The target is a PRC-barrel domain-containing protein from Candidatus Bathyarchaeota.

Target sequence: MRFSELIGRELYCENMKIGKITNIIVDEEKWKITHFEIELKKEAAFEILGVKSTVKNVLAISAVGPSSKAMAKDGINLQVALGQLRIYLRPP

Starting minibinder sequence: GVFEFEFNAEEFQELLKEFRKYPESDEDKEEEKRLVQEIYFYLWIYEEFIEEAEEDGNGPEIIEEFEEEFEEALEELRELLEKIKRANA

Computed backbone of the complex, before any changes:
């Protein structure tokens, strides 16, 4: 898989797989991604949002953190604590 | 590094303007969308993370892969535009 393939890229938080990227949201005036559309896996959706199913949500890109430590060849390690992650999420 | 990235980002913007001049098939629209998404991802990584990745010991490998793939995506976008231009000649 090419490192640039963004859709389907896995998301981790505190070294646990929490879901995947399903789309991006861009500010076209600034040529910047502002959010990821994501799908949370069932276990993470329950832990974070109290929902008993996989769920689509929108993740502010600031949740990744300022550190390049988040970036890996096959995933993104969100640099916020799992307990803080809800702050960066909103429904689609 | 920074010089090449800024030059390539300006080319990306010019290519987007050129695409707007021509009608596209649904297949070409989907391919353009895929490439554009990849390029936006690279712009984000470069702006936010590439220099920090170098400092963390994984940087050289990650940066080299990002730069190579960015240039490949840009080349694919150029080739797609030429295909579209030929189809509309």
């Amino acid at each position: 898989m090419r490192f640039s393939e963004l859709i389907g890229r896995e998301l981790y938080c505190e070294n646990m797989k929490i879901g995947k990227i399903t789309n991006i949201i861009v500010d076209e005036e600034k040529w910047k991604i502002t959010h990821f559309e994501i799908e949370l896996k069932k276990e993470a959706a329950f832990e974070i949002l109290g929902v008993k199913s996989t769920v689509k949500n929108v993740l502010a890109i600031s949740a990744v953190g300022p550190s390049s430590k988040a970036m890996a060849k096959d995933g993104i390690n969100l640099q916020v604590a799992l307990g803080q992650l809800r702050i960066y999420l909103r429904p689609p | 590094g920074v010089f090449e990235f800024e030059f390539n980002a300006e080319e990306f913007q010019e290519l987007l303007k050129e695409f707007r001049k021509y009608p596209e098939s649904d297949e070409d629209k989907e391919e353009e969308k895929r490439l554009v998404q990849e390029i936006y991802f690279y712009l984000w990584i470069y702006e936010e993370f590439i220099e920090e990745a170098e400092e963390d010991g994984n940087g050289p490998e990650i940066i080299e892969e990002f730069e190579e793939e960015f240039e490949e995506a840009l080349e694919e976008l150029r080739e797609l535009l030429e295909k579209i231009k030929r189809a509309n000649a």

All structures and binding effects here are computed, and confirming them would take experiments.

The first variant makes four substitutions in the binder: E to W at position 38, D to G at 56, E to D at 65 and F to L at 66. In the starting design, which serves as the baseline, E38 in helix 2 touches target S4, and D56 has no steady partner. In helix 3, E65 forms a salt bridge with target K73 and F66 rests on target F3. The modelled interaction gets weaker, and the variant is dropped. No reliable binding arrangement emerges, so the cause cannot be traced.

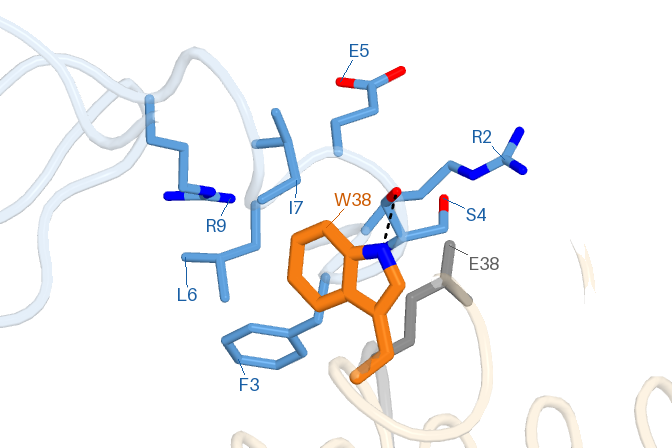
E to W at position 38, with the old side chain in gray, the new one in orange and target residues, including R2, F3 and S4, in blue. Only one of the repeated predictions is pictured each time, with dashes for its possible hydrogen bonds; the text counts only contacts that most of the models share.

E to R at position 55 reverses the charge of a helix 2 residue with no steady target contact. Predicted binding is essentially unchanged, and the baseline stays. The arginine finds no partner either, probably because it lies too far from the target.

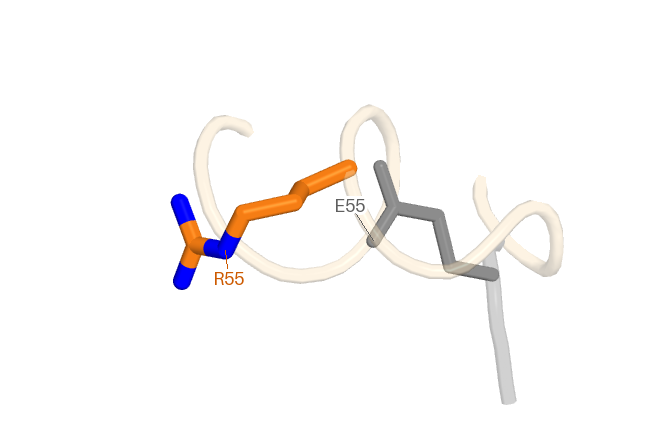
E to R at position 55, with the old binder overlaid on the new pose and no target residue near enough to draw.

Next, F to Q at position 41 accompanies E to D at 65. F41 lies against target L6 and R9, while E65 pairs with target K73. Together the substitutions are predicted to weaken binding, and neither is kept. The binder cannot be placed with confidence. A polar amide may suit the target's leucine poorly, though the shorter acid could also be responsible.

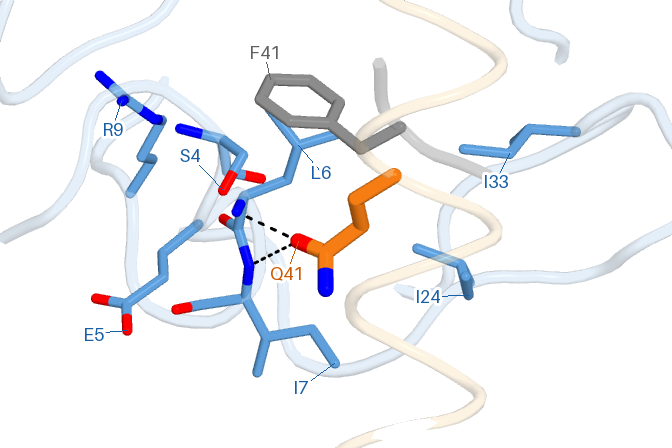
F to Q at position 41, near target L6 and R9.

Four substitutions fall along helix 2: E to D at position 38, F to V at 41, Y to E at 42 and I to L at 45. E38 and Y42 touch target S4, with Y42 also hydrogen bonding to its backbone. F41 meets target L6 and R9, and I45 meets target M71. The modelled interaction gets stronger, and this variant becomes the baseline.

The binder shifts to engage the first residues of the target chain. D38 forms a salt bridge with target R2 and a hydrogen bond to the backbone of target F3, while V41 nestles against target M1, F3 and L6. Target M1 also gains a backbone hydrogen bond with E42 and a contact with L45. Farther along, binder E48 reaches target P66, and E52 loses its bond to the backbone of target S68. Smaller side chains and well-placed acids plausibly fit this patch better, but the credit belongs to the group.

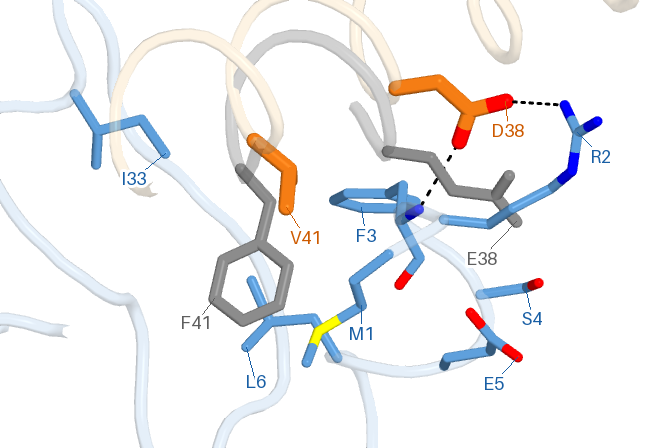
F to V at position 41 and E to D at 38, with target M1, R2, F3 and L6.

Another variant combines F to Y at position 5, Q to R at 37, Y to R at 40 and E to T at 48. F5 is a loop residue without a steady partner. Q37 touches target F3 and I24, Y40 touches target V26 and W31, and E48 touches target P66 and S67. This set is predicted to weaken binding greatly and is discarded. There is no dependable pose to inspect, though two arginines facing largely nonpolar surface are a plausible cause.

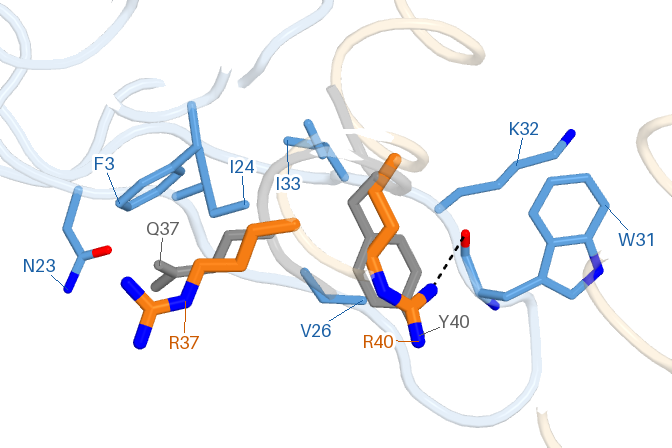
Y to R at position 40 and Q to R at 37, near target F3, I24, V26 and W31.

Q to L at position 37, on its own, replaces the amide beside target F3 and I24 with a branched hydrocarbon. The modelled interaction gets much weaker, so glutamine stays. The binder again has no well-defined placement. Despite the nonpolar neighbors, glutamine's unbranched shape or polar tip may matter here.

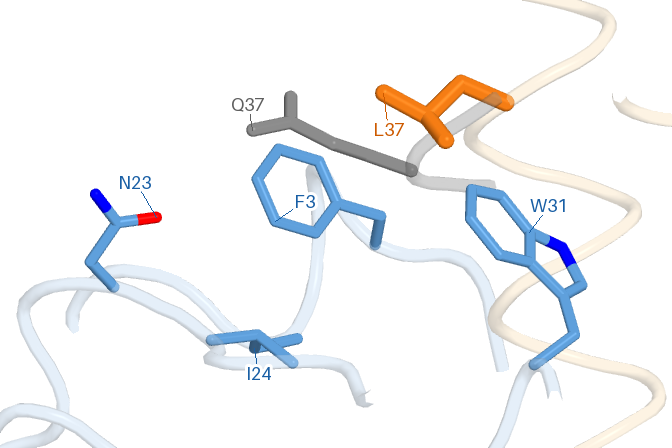
Q to L at position 37, with target F3, N23 and I24.

Y to F at position 40 removes the hydroxyl from the ring that rests on target V26 and W31. The substitution is predicted to weaken binding and is not kept. F40 retains both partners, while target S67 trades contact with binder E48 for E52. The hydroxyl appears useful, although the contacts do not show why.

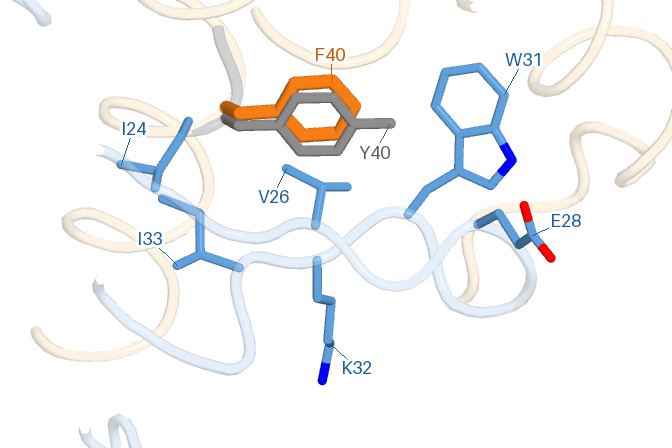
Y to F at position 40, beside target V26 and W31.

Two phenylalanines change together, F to V at position 12 and F to N at 49. F12 in helix 1 leans on target W31, and F49 in helix 2 on target S68. The pair is predicted to strengthen binding, and both enter the baseline. V12 still reaches target W31, now joined by binder I39 and L43, while N49 only grazes target S67 and S68. The smaller valine may let helix 2 close around the tryptophan, or asparagine may better suit the nearby serines.

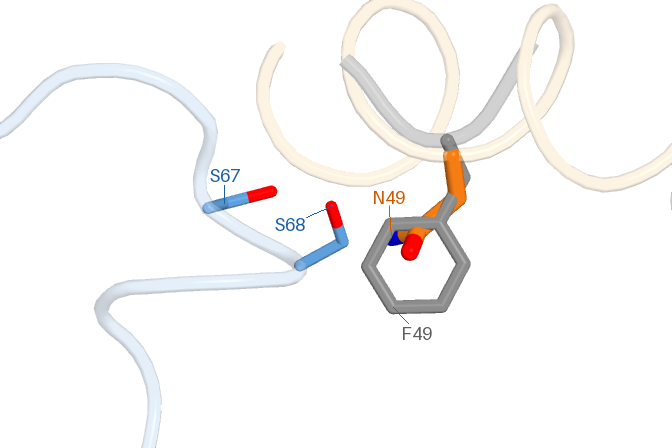
F to N at position 49, near target S67 and S68.

R to K at position 78 preserves the positive charge of a helix 3 residue that makes no steady target contact. The modelled interaction gets much weaker, and arginine is retained. Binder K78 and L74 now touch target W31, while V12, Q13 and I39 let go of it. Y40 adds contact with target I33, and E48 bonds to the backbone of target S67. The tryptophan seems to sit differently among the helices, suggesting that even a conservative change outside the interface can disturb its packing.

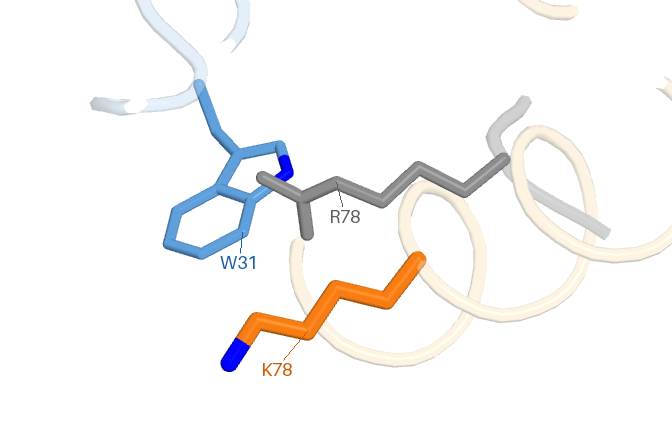
R to K at position 78 and target W31, with the old binder overlaid on the new pose.

V to Y at position 12 comes with E to W at 69. V12 contacts target W31, and E69 in helix 3 just brushes target M1. Predicted binding weakens, leaving the baseline in place. Y12 still meets target W31, but binder Q13 and I39 no longer do, and W69 finds no steady partner. Y40 gains target E28, while E48 exchanges contact with target P66 for a hydrogen bond to S68. A large ring at 12 may crowd the tryptophan's site, although its effect is not isolated.

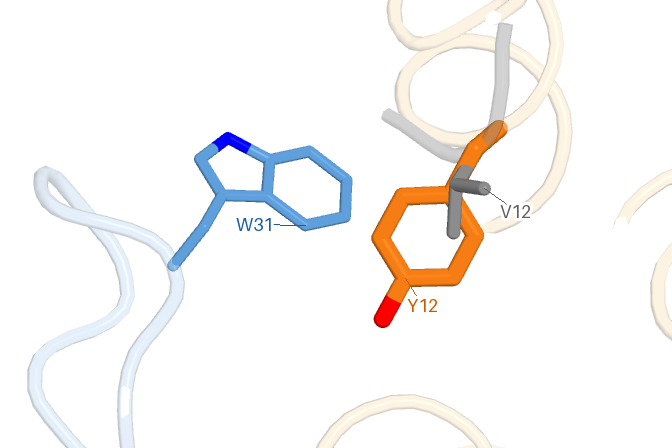
V to Y at position 12, beside target W31.

The next variant pairs V to F at position 12 with Y to W at 40. Both old residues touch target W31, and Y40 also touches target V26. Here the modelled interaction gets far weaker, and the pair is dropped. W40 extends to target K32 and I33, and F12 stays on target W31, but binder I39 and L43 lose that tryptophan. Binder R34 also approaches the like-charged target R2. The added bulk probably displaces more useful packing than it supplies.

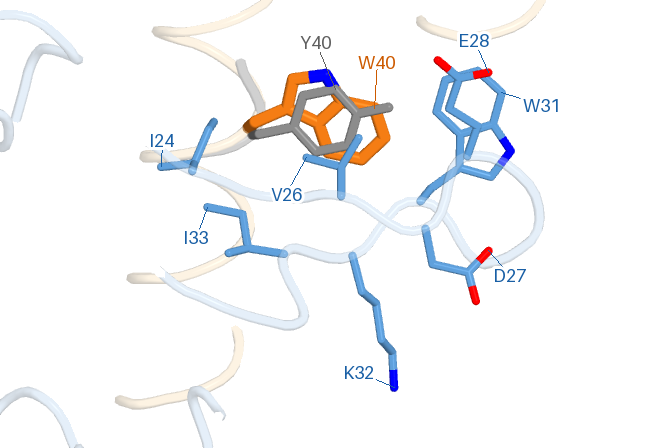
Y to W at position 40, with target V26, W31, K32 and I33.

Y to L at position 40 and W to N at 44 replace two aromatic residues one helical turn apart. Y40 covers target V26 and W31, while W44 spans target I33, F36, I61, S67 and M71. The variant is predicted to weaken binding sharply and is set aside. No trustworthy pose results. A small polar asparagine is unlikely to fill the tryptophan's hydrophobic site, and losing the tyrosine may add to the cost.

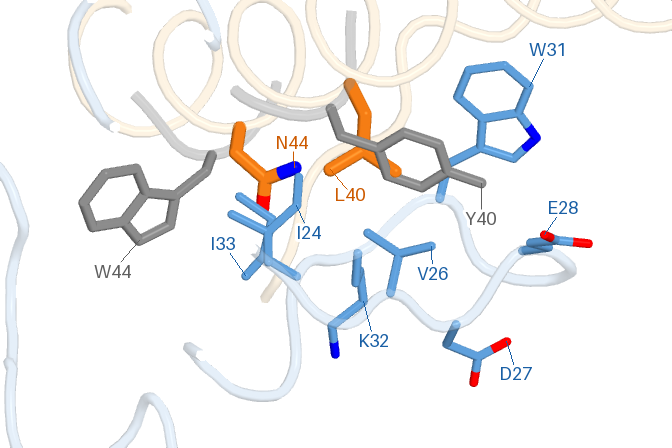
W to N at position 44 and Y to L at 40, with target V26, W31 and I33.

A further variant brings F to W at position 5, A to D at 9, D to N at 38 and Y to H at 40. F5 has no steady contact, A9 in helix 1 touches target W31, and Y40 meets target V26 and W31. D38 lies against target R2 and bonds to the backbone of target F3. The modelled interaction becomes much weaker, so none is kept. The new residues keep the same partners, and only binder Q13 leaves target W31, so the contacts explain little. Placing a charge beside the tryptophan, removing one beside the arginine or changing the ring at 40 could each contribute.

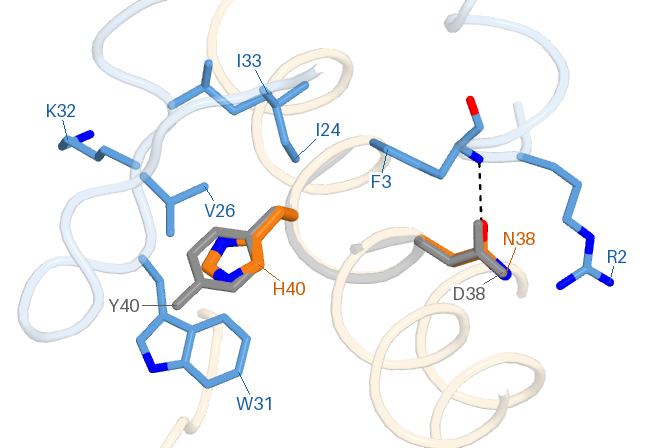
Y to H at position 40 and D to N at 38, with target R2, F3, V26 and W31.

E to L at position 48 replaces an acid in helix 2 that lies against target loop residues P66 and S67. This is predicted to strengthen binding, and the variant becomes the baseline. L48 keeps both partners and adds target M71. Nearby, binder W44 gains target L6 and gives up S67, while the contacts of Q13 with target W31 and V41 with target M1 lapse. Leucine likely suits the proline and methionine better than a charged group does, extending the hydrophobic patch around W44.

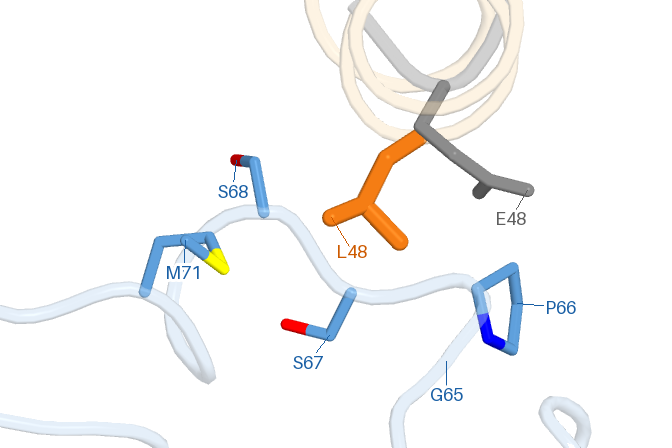
E to L at position 48, with target P66, S67 and M71.

Helix 2 then takes R to E at position 34, Q to L at 37, L to M at 43 and L to M at 48. R34 has no steady partner, Q37 touches target F3 and I24, L43 touches target W31, and L48 touches target P66, S67 and M71. A large weakening of binding is predicted, and the baseline stands.

In the shifted pose, E34 skims target F3 and S4, L37 keeps only target F3, and M48 lies on target V64 and S67. M43 hardly reaches target W31, which also loses binder V36 and I39, and E42 no longer bonds to target M1. Leucine at 37 is a suspect given its earlier result alone, but the other substitutions may share the blame.

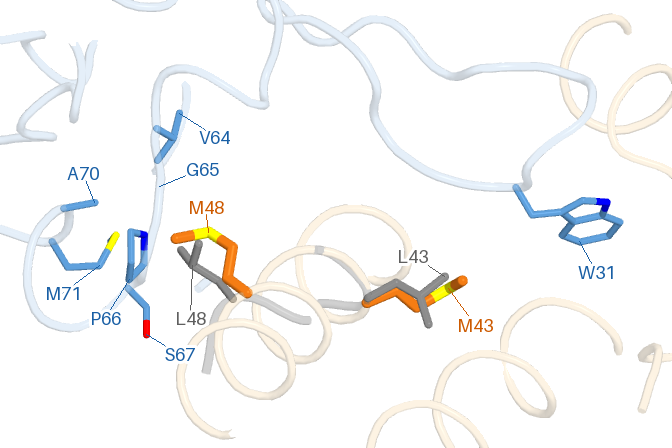
L to M at positions 48 and 43, with target W31, V64 and S67.

Y to F at position 40 returns on the current baseline, where the tyrosine touches target V26, W31, K32 and I33. The modelled interaction gets much weaker, and tyrosine stays. F40 reaches only target V26 and W31. Binder V36 and I39 lose target W31, and E42 loses its bond to target M1. New contacts, including a salt bridge from binder R20 to target E28, apparently fail to compensate. The hydroxyl may help seat the ring, and with it the rest of helix 2.

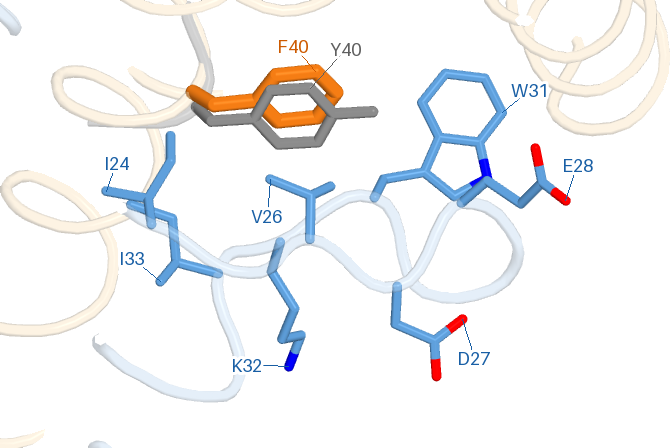
Y to F at position 40, among target V26, W31, K32 and I33.

The best design overall is the baseline that introduced L48, which also carries V12, D38, V41, E42, L45 and N49. It is predicted to bind much more strongly than the starting design, with a confidently modelled interface.

Final sequence: GVFEFEFNAEEVQELLKEFRKYPESDEDKEEEKRLVQDIYVELWLYELNIEEAEEDGNGPEIIEEFEEEFEEALEELRELLEKIKRANA

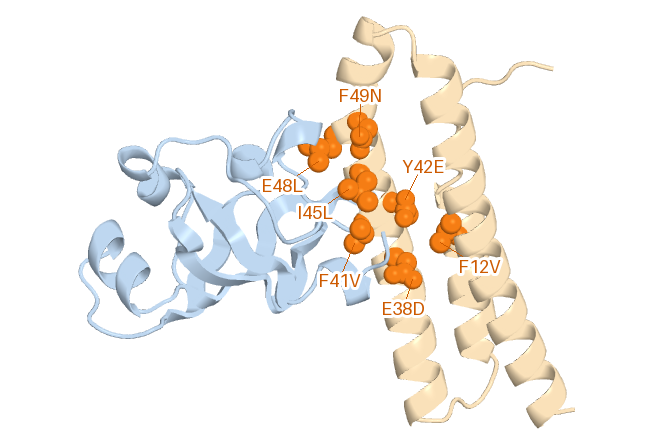
The whole final complex, with the target in pale blue, the binder in pale orange and side chains that differ from the start as orange spheres.

For this target, the predictions favor a binder whose helix 2 carries most of the interface. At its center, a tryptophan at 44 fills the hydrophobic patch of target L6, I33, F36, I61, V64 and M71, and a leucine at 48 extends the packing to target P66. Position 40 favors tyrosine, hydroxyl included, and position 37 favors glutamine over leucine. Target W31 is best surrounded by modest aliphatic side chains, such as binder V12, V36, I39 and L43.

At the start of the target chain, the favored combination is acids at 38 and 42 with valine at 41 and leucine at 45, supported as a group. Polar contacts complete the modelled interface, with salt bridges from binder E47 to target K32 and from D38 and E76 to target R2, plus a hydrogen bond from E52 to target S68. The predictions argue against replacing binder Q37, Y40 or R78 and, less directly, against shrinking W44 or adding bulk or charge around target W31.